# Reading a nanobody's interface with ribonuclease P protein

The starting design is a 119-residue nanobody that sits against loops and adjoining strand and helix surfaces of its target, the ribonuclease P protein component of Oleidesulfovibrio alaskensis.

Target: MLARPSRLTRRPDYVACYNTGRRYFSKHFIVFALEREGAAPVWRYGLAVSRKVGDAVRRNRTKRVLREFFRLYQDDMPGGMDLVVVPKRRLDPRRVTLDLAVQELLPLMREIRDSLCREANDGTP

Starting design: EVQLVESGGGLVKPGGSLRLSCAASGFTVGSYRTAWFRQAPGKEREFVSKINIEGILYYADSVKGRFTISRDNAKNSLYLQMNSLRAEDTAVYYCARIRLTYSSAEIIWGQGTLVTVSS

Predicted structure:
């Protein structure tokens, strides 16, 4: 029924997103979005939670919340993209909840999706 | 209607070069994702190279450093420069227009042009 969303596991894939992807910003997050090779509408995500934002327990909790966001909102994700989510340093880890992720990340995901649906004018009505 | 017409295929020796062309009609090539795929006998069609809407170039690992995709918006055409050709590059090469949706891809294919790399 619901496929588990695939995660980025390789550093070169993260680096490609940072160097070539578009940047989207919310108050507490940066999202890098890079179109994948090929034509498949599959998307992947990566989480880059810096050691500077908290200890291992807090970083793992942040990752858990963000994984749950991607799992629950799969139908809102932009097909054909690699996405990397980076919490900003000013994010208090104790404030990371699913509600916060939905408030800040869901609009960004929809913005990225809407850019995928922006079709060229091809001269046909 | 949308059409893609490939040309430039032929017979070439290993180490040689070919330039494929794809003339597009019914749409503006620079306004869509456009790509080259290839299909060798008995194999599935595989991705070769793509230009996305933002102009970012993509290459399959097997062709990186040897193939170059480009487009000419004034001529409404897509190109594939193929250098250092190998026997395993032998295939029918297809030009494609790709429209990604949220959960699917809509692909319009050209008729293909044959590239044979043989001693």
């Amino acid at each position: 029924m619901l496929a588990r969303p695939s995660r980025l596991t390789r550093r070169p894939d993260y680096v490609a997103c940072y160097n070539t992807g578009r940047r989207y910003f919310s108050k507490h997050f940066i999202v890098f979005a890079l179109e994948r090779e090929g034509a498949a509408p599959v998307w992947r995500y990566g989480l880059a939670v810096s050691r500077k934002v908290g200890d291992a327990v807090r970083r793992n909790r942040t990752k858990r919340v963000l994984r749950e966001f991607f799992r629950l909102y799969q139908d809102d994700m932009p097909g054909g993209m690699d996405l990397v989510v980076v919490p900003k340093r000013r994010l208090d880890p104790r404030r990371v909840t699913l509600d916060l992720a939905v408030q800040e990340l869901l609009p960004l995901m929809r913005e990225i999706r809407d850019s995928l649906c922006r079709e060229a004018n091809d001269g046909t009505p | 209607e949308v059409q893609l017409v490939e040309s430039g295929g032929g017979l070439v020796k290993p180490g040689g070069s070919l330039r494929l062309s794809c003339a597009a009609s019914g749409f503006t090539v620079g306004s869509y994702r456009t790509a080259w795929f290839r299909q060798a006998p008995g194999k599935e069609r595989e991705f070769v190279s793509k230009i996305n809407i933002e102009g970012i170039l993509y290459y399959a690992d097997s062709v990186k450093g040897r193939f170059t995709i480009s487009r000419d918006n004034a001529k409404n055409s897509l190109y594939l420069q193929m250098n250092s050709l190998r026997a395993e590059d032998t295939a029918v090469y297809y030009c494609a227009r790709i429209r990604l949706t949220y959960s699917s891809a809509e692909i319009i294919w050209g008729q293909g042009t044959l590239v044979t790399v043989s001693s």

Every complex here is a computed model, and every binding outcome is a prediction, not a measurement. Numbering runs sequentially along each chain, without an antibody scheme.

The binder's Arg33, Lys50, Asn52 and Tyr58 gather around target Glu35. Binder Glu54 forms a salt bridge with target Arg22, and binder Arg99 with target Glu119. The binder's Phe47, Ile98 and Ile107 lie along the target loop from Glu37 to Ala39, while its Tyr102 rests on target Arg113 and Cys117.

## Design 1

Q: After changing serine 31 to arginine and tyrosine 102 to phenylalanine, how well is this binder predicted to bind?

A: Probably about as well as before. Arg31 gains a hydrogen bond to the backbone of target Asn121 and lies against Asp122. Phe102 keeps target Arg113, loses its packing on Cys117 and makes a backbone hydrogen bond with Gly79. Gains and losses may cancel, and the start remains the incumbent.

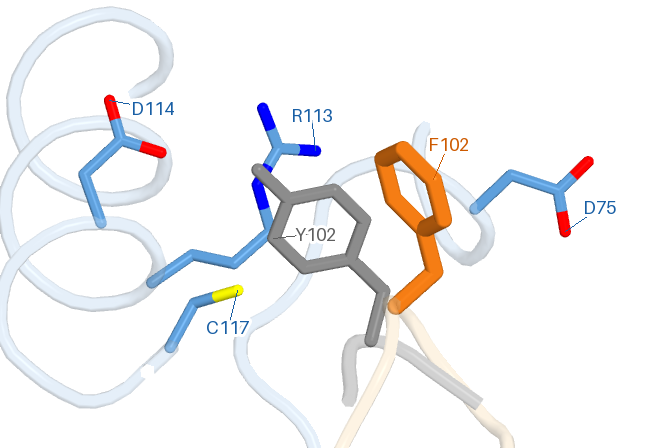
Tyrosine 102 to phenylalanine near target Arg113 and Cys117, with the old side chain gray, the new one orange and target residues blue. In every panel, a dashed line is a polar contact in that particular model; the discussion ignores those that don't recur across predictions.

## Design 2

Q: Should we expect tyrosine 59 to asparagine and serine 103 to threonine to boost binding?

A: No, expect a decline. The original residues only graze target Glu37 and Pro41, respectively, and the variant cannot be placed reliably, so contacts leave the loss unexplained.

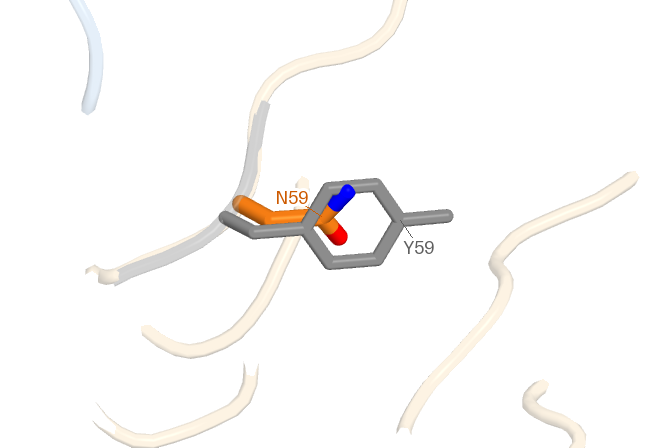
Tyrosine 59 to asparagine, with no target residue near enough to draw.

## Design 3

Q: Is phenylalanine 27 to tyrosine, with asparagine 52 to aspartate, a downgrade from the incumbent?

A: Yes, a predicted downgrade. Phe27 merely brushes target Asp122, but Asn52 hydrogen-bonds to target Glu35. Aspartate would bring negative charge beside that acid, although without a dependable pose, repulsion is only an inference.

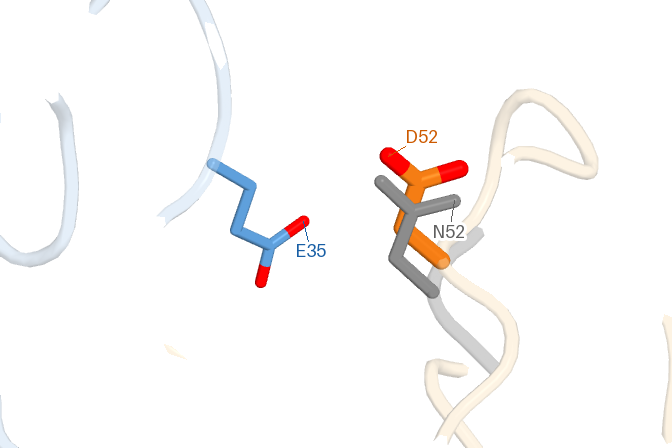
Asparagine 52 to aspartate beside target Glu35.

## Design 4

Q: After changing leucine 100 to tyrosine and tyrosine 102 to serine, what binding do we predict?

A: Probably far better than before. Where leucine only skims the surface, Tyr100 settles against target Ala39, Pro41 and Leu116, perhaps because a broad ring spans this nonpolar patch better. Ser102 largely lets go of target Arg113 and Cys117. Elsewhere, binder Tyr32 gains a hydrogen bond to target Glu119, and binder Arg33 to the backbone of target Leu116. The replacements share the credit, and both enter the new incumbent.

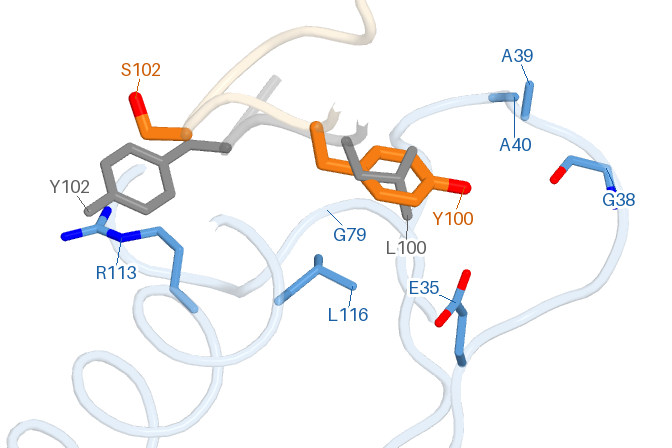
Leucine 100 to tyrosine and tyrosine 102 to serine, with target Ala39, Arg113 and Leu116.

## Design 5

Q: Should we expect tyrosine 100 to leucine and threonine 101 to glycine to strengthen binding?

A: No, expect a decline. Leu100 meets the ring's patch only loosely, and position 101 makes little contact either way. Binder Tyr32 also loses its bond to target Glu119, and binder Ile107 its packing on target Ala39, suggesting that the effects spread.

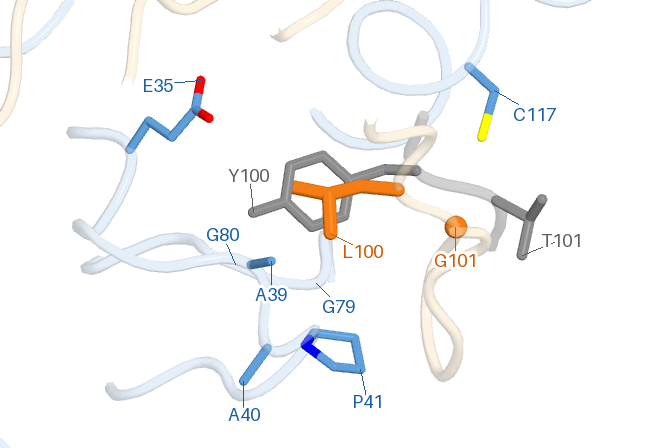
Tyrosine 100 to leucine and threonine 101 to glycine, near target Ala39, Pro41 and Cys117.

## Design 6

Q: Does threonine 28 to arginine, with arginine 33 to tyrosine, count as a downgrade?

A: Yes, a large predicted downgrade. In the incumbent, Thr28 hydrogen-bonds to the backbone of target Gly123, while Arg33 links target Glu35 with the Leu116 backbone. No convincing pose emerges for the variant, possibly because tyrosine cannot supply arginine's salt bridge.

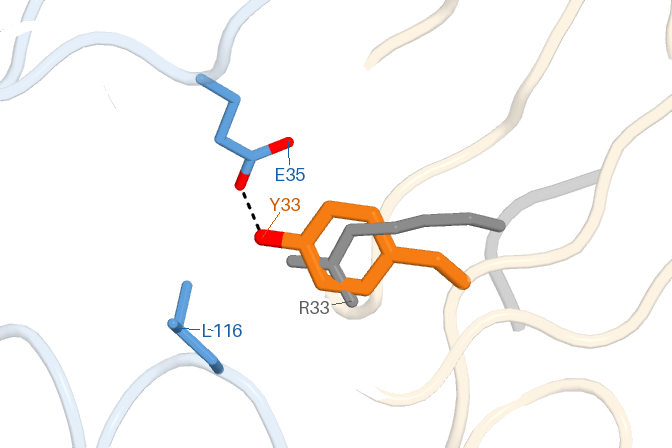
Arginine 33 to tyrosine, with target Glu35 and Leu116.

## Design 7

Q: After changing threonine 101 to valine and serine 104 to methionine, how well is the nanobody expected to bind?

A: Probably far less well. Neither position has much target contact before or after, yet the interface shifts. Binder Tyr32 loses its bond to target Glu119, while binder Arg33 loses packing and Tyr58 a hydrogen bond at target Glu35. New contacts, including binder Ile53 on target Arg118, apparently do not compensate. The replacements may reshape CDR3, the third binding loop.

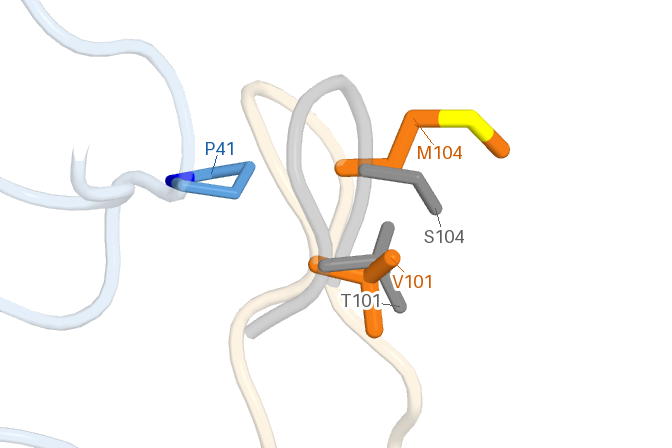
Threonine 101 to valine and serine 104 to methionine near target Pro41, with the old binder laid onto the new pose.

## Design 8

Q: Should we expect serine 31 to glycine and isoleucine 56 to leucine to boost binding?

A: Yes, a boost is predicted. The contacts do not explain it: Gly31 gives up serine's hydrogen bond to target Asp122, and Leu56 rests on target Thr20 as isoleucine does. Glycine's backbone freedom or leucine's different branching may ease the fit. Both replacements carry forward in the new incumbent.

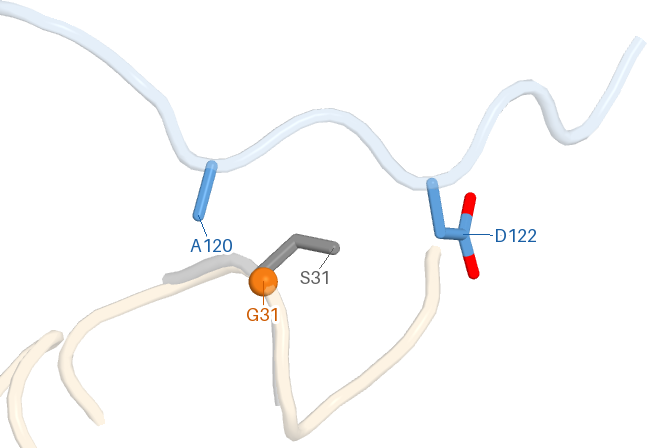
Serine 31 to glycine near target Ala120 and Asp122.

## Design 9

Q: Is arginine 99 to tyrosine, with tyrosine 100 to glutamate, a step down from the incumbent?

A: Yes, a large step down is predicted, and the pose is uncertain. Removing Arg99 forfeits the salt bridge to target Glu119. Glutamate would also put a charge where the incumbent's ring covers target Ala39, Pro41, Gly80 and Leu116, probably a costly place to shed water.

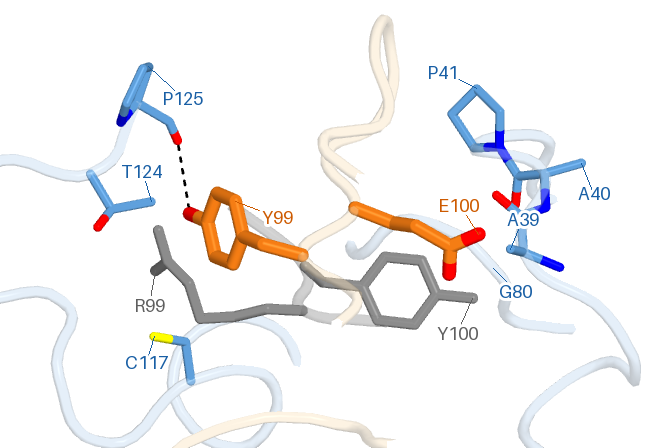
Arginine 99 to tyrosine and tyrosine 100 to glutamate, with target Ala39, Pro41, Gly80 and Cys117.

## Design 10

Q: After changing arginine 33 to leucine and tyrosine 58 to glutamate, what binding do we predict?

A: Probably far weaker than before. Both original residues hold target Glu35, and the variant finds no trustworthy placement. Removing a positive partner while adding a negative neighbour plausibly makes this site unwelcoming to the target's acid.

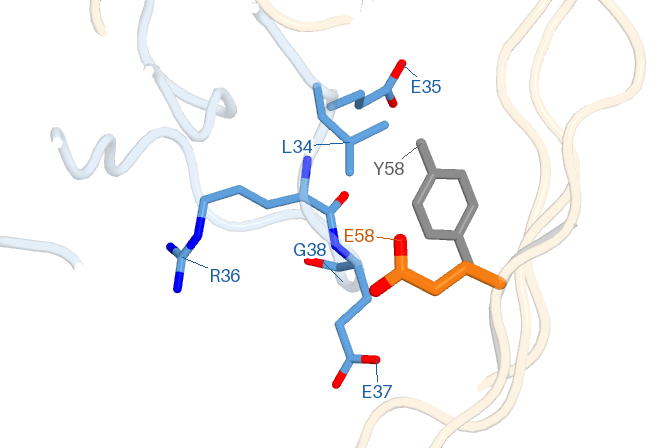
Tyrosine 58 to glutamate beside target Leu34 through Gly38, with the variant laid onto the earlier pose.

## Design 11

Q: Should we expect lysine 50 to arginine and isoleucine 98 to tryptophan to improve binding?

A: No, expect a steep decline. Lys50 pairs with target Glu35 and hydrogen-bonds to the backbone of Arg36 and Gly38, while Ile98 sits against target Ala39. Charge is preserved, so added bulk may be responsible, but the variant's pose is too uncertain to tell.

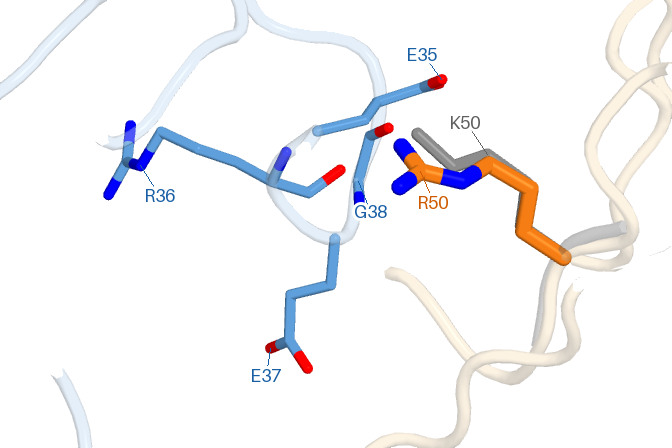
Lysine 50 to arginine beside target Glu35 through Gly38, with the variant laid onto the earlier pose.

## Design 12

Q: Should tyrosine 32 to serine, with tyrosine 100 to leucine, be considered a downgrade?

A: Yes, a large one in the prediction. Ser32 loses tyrosine's hydrogen bond and packing with target Glu119, and binder Arg99 stops packing there too. Leu100 again only skims its patch. Both smaller side chains seem to lack the necessary reach.

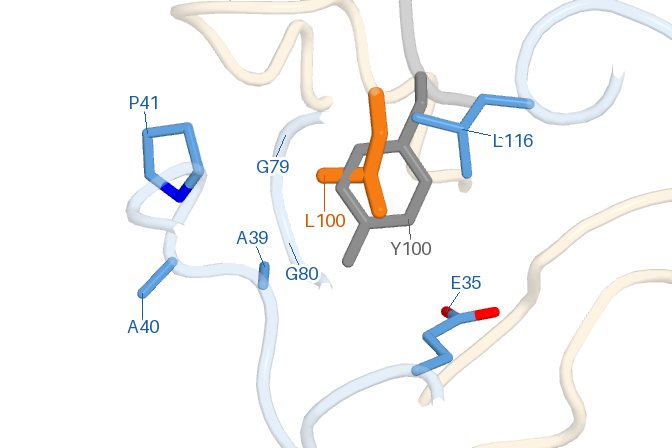
Tyrosine 100 to leucine, with target Ala39, Pro41, Gly80 and Leu116.

## Design 13

Q: After changing glutamate 54 to glutamine and tyrosine 100 to aspartate, how well is this binder predicted to bind?

A: Probably far less well. No reliable pose is available, but neutral Gln54 cannot keep the salt bridge to target Arg22, and short, charged Asp100 seems poorly suited to the ring's nonpolar site.

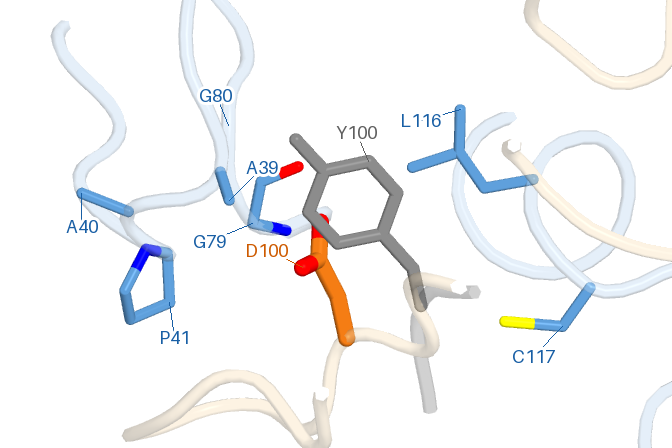
Tyrosine 100 to aspartate, with target Ala39, Pro41, Gly80 and Leu116.

## Design 14

Q: Should we expect glutamate 54 to glycine and tyrosine 58 to phenylalanine to boost binding?

A: No, expect a decline. Gly54 abandons target Arg22. Phe58 still lies along target Glu35, Arg36 and Glu37 but, lacking a hydroxyl, loses the hydrogen bond to the Glu35 backbone. Either loss could matter.

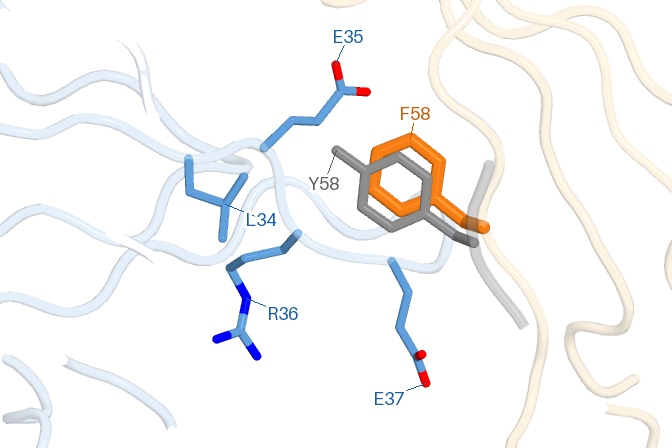
Tyrosine 58 to phenylalanine beside target Leu34 through Glu37.

## Design 15

Q: Is threonine 28 to arginine, with tyrosine 100 to isoleucine, a downgrade from the incumbent?

A: Yes, a large predicted downgrade. Arg28 finds no lasting partner where threonine brushes target Asp122. Ile100 keeps target Ala39 and Pro41 but trades Gly80 and Leu116 for Gly79, suggesting that shape matters here as well as hydrophobicity.

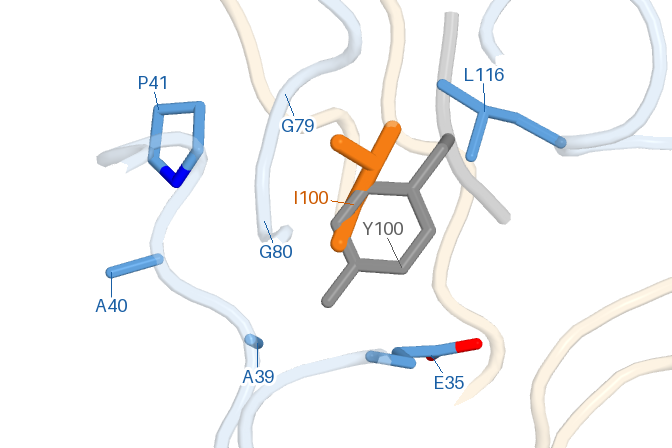
Tyrosine 100 to isoleucine, with target Ala39, Pro41, Gly79 and Leu116.

## Design 16

Q: After changing tyrosine 100 to leucine and serine 104 to glycine, what binding do we expect?

A: Probably far weaker than before. Position 104 only grazes target Pro41 either way, while Leu100 exchanges close packing for glancing contacts. The lost ring is a likely cause, though glycine may also loosen the loop.

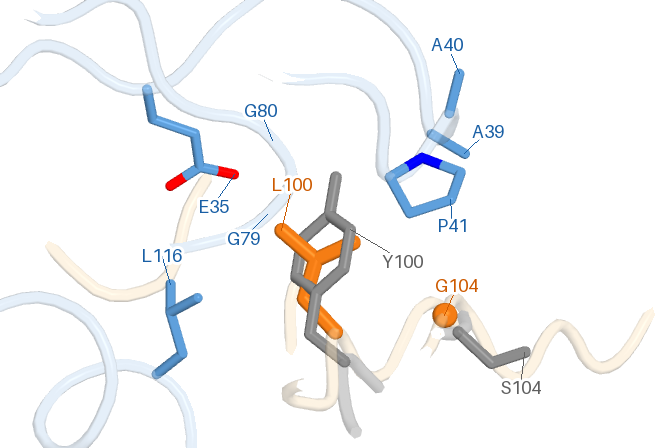
Tyrosine 100 to leucine and serine 104 to glycine, near target Ala39, Pro41 and Leu116.

## Design 17

Q: Should we expect tyrosine 58 to tryptophan and isoleucine 98 to tyrosine to strengthen binding?

A: No, expect a steep decline. Trp58 keeps the backbone bond to target Glu35 but stops packing on Arg36, while Tyr98 still meets target Ala39. Binder Asn52 and Ile107 lose their packing on target Glu35 and Ala39, respectively, so the larger side chains may displace their neighbours.

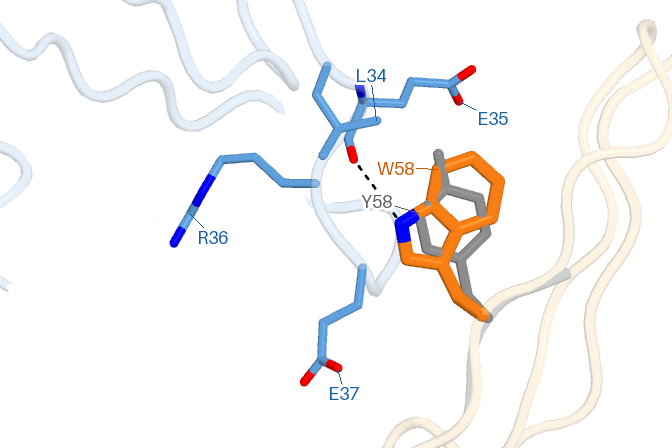
Tyrosine 58 to tryptophan beside target Leu34 through Glu37.

## What this target wants

Design 8 is the best overall, predicted to bind far better than the start, with moderate confidence in its modelled interface. It carries serine 31 to glycine, isoleucine 56 to leucine, leucine 100 to tyrosine and tyrosine 102 to serine.

Final design: EVQLVESGGGLVKPGGSLRLSCAASGFTVGGYRTAWFRQAPGKEREFVSKINIEGLLYYADSVKGRFTISRDNAKNSLYLQMNSLRAEDTAVYYCARIRYTSSSAEIIWGQGTLVTVSS

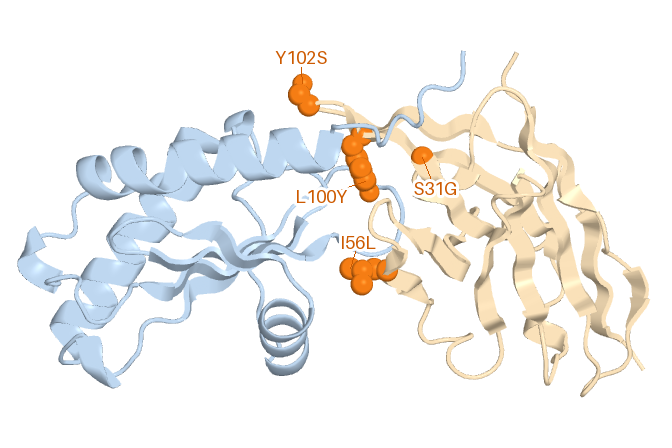
The final complex, with the target pale blue, the binder pale orange and side chains that differ from the start as orange spheres.

The predictions favor surrounding target Glu35 with positive charges and hydrogen-bond donors, supplied by binder Arg33, Lys50, Asn52 and Tyr58. They favor tyrosine at binder position 100, spanning target Ala39, Pro41, Gly80 and Leu116. Around this core, binder Glu54 pairs with target Arg22, binder Tyr32 and Arg99 hold target Glu119, and the binder's Phe47, Leu56, Ile98 and Ile107 add nonpolar packing.

Because the replacements come in pairs, each individual preference remains an inference. With that caution, the predictions favor avoiding acids near target Glu35, acidic or aliphatic residues at binder position 100, extra bulk at binder positions 50, 58 and 98, and the loss of existing salt bridges.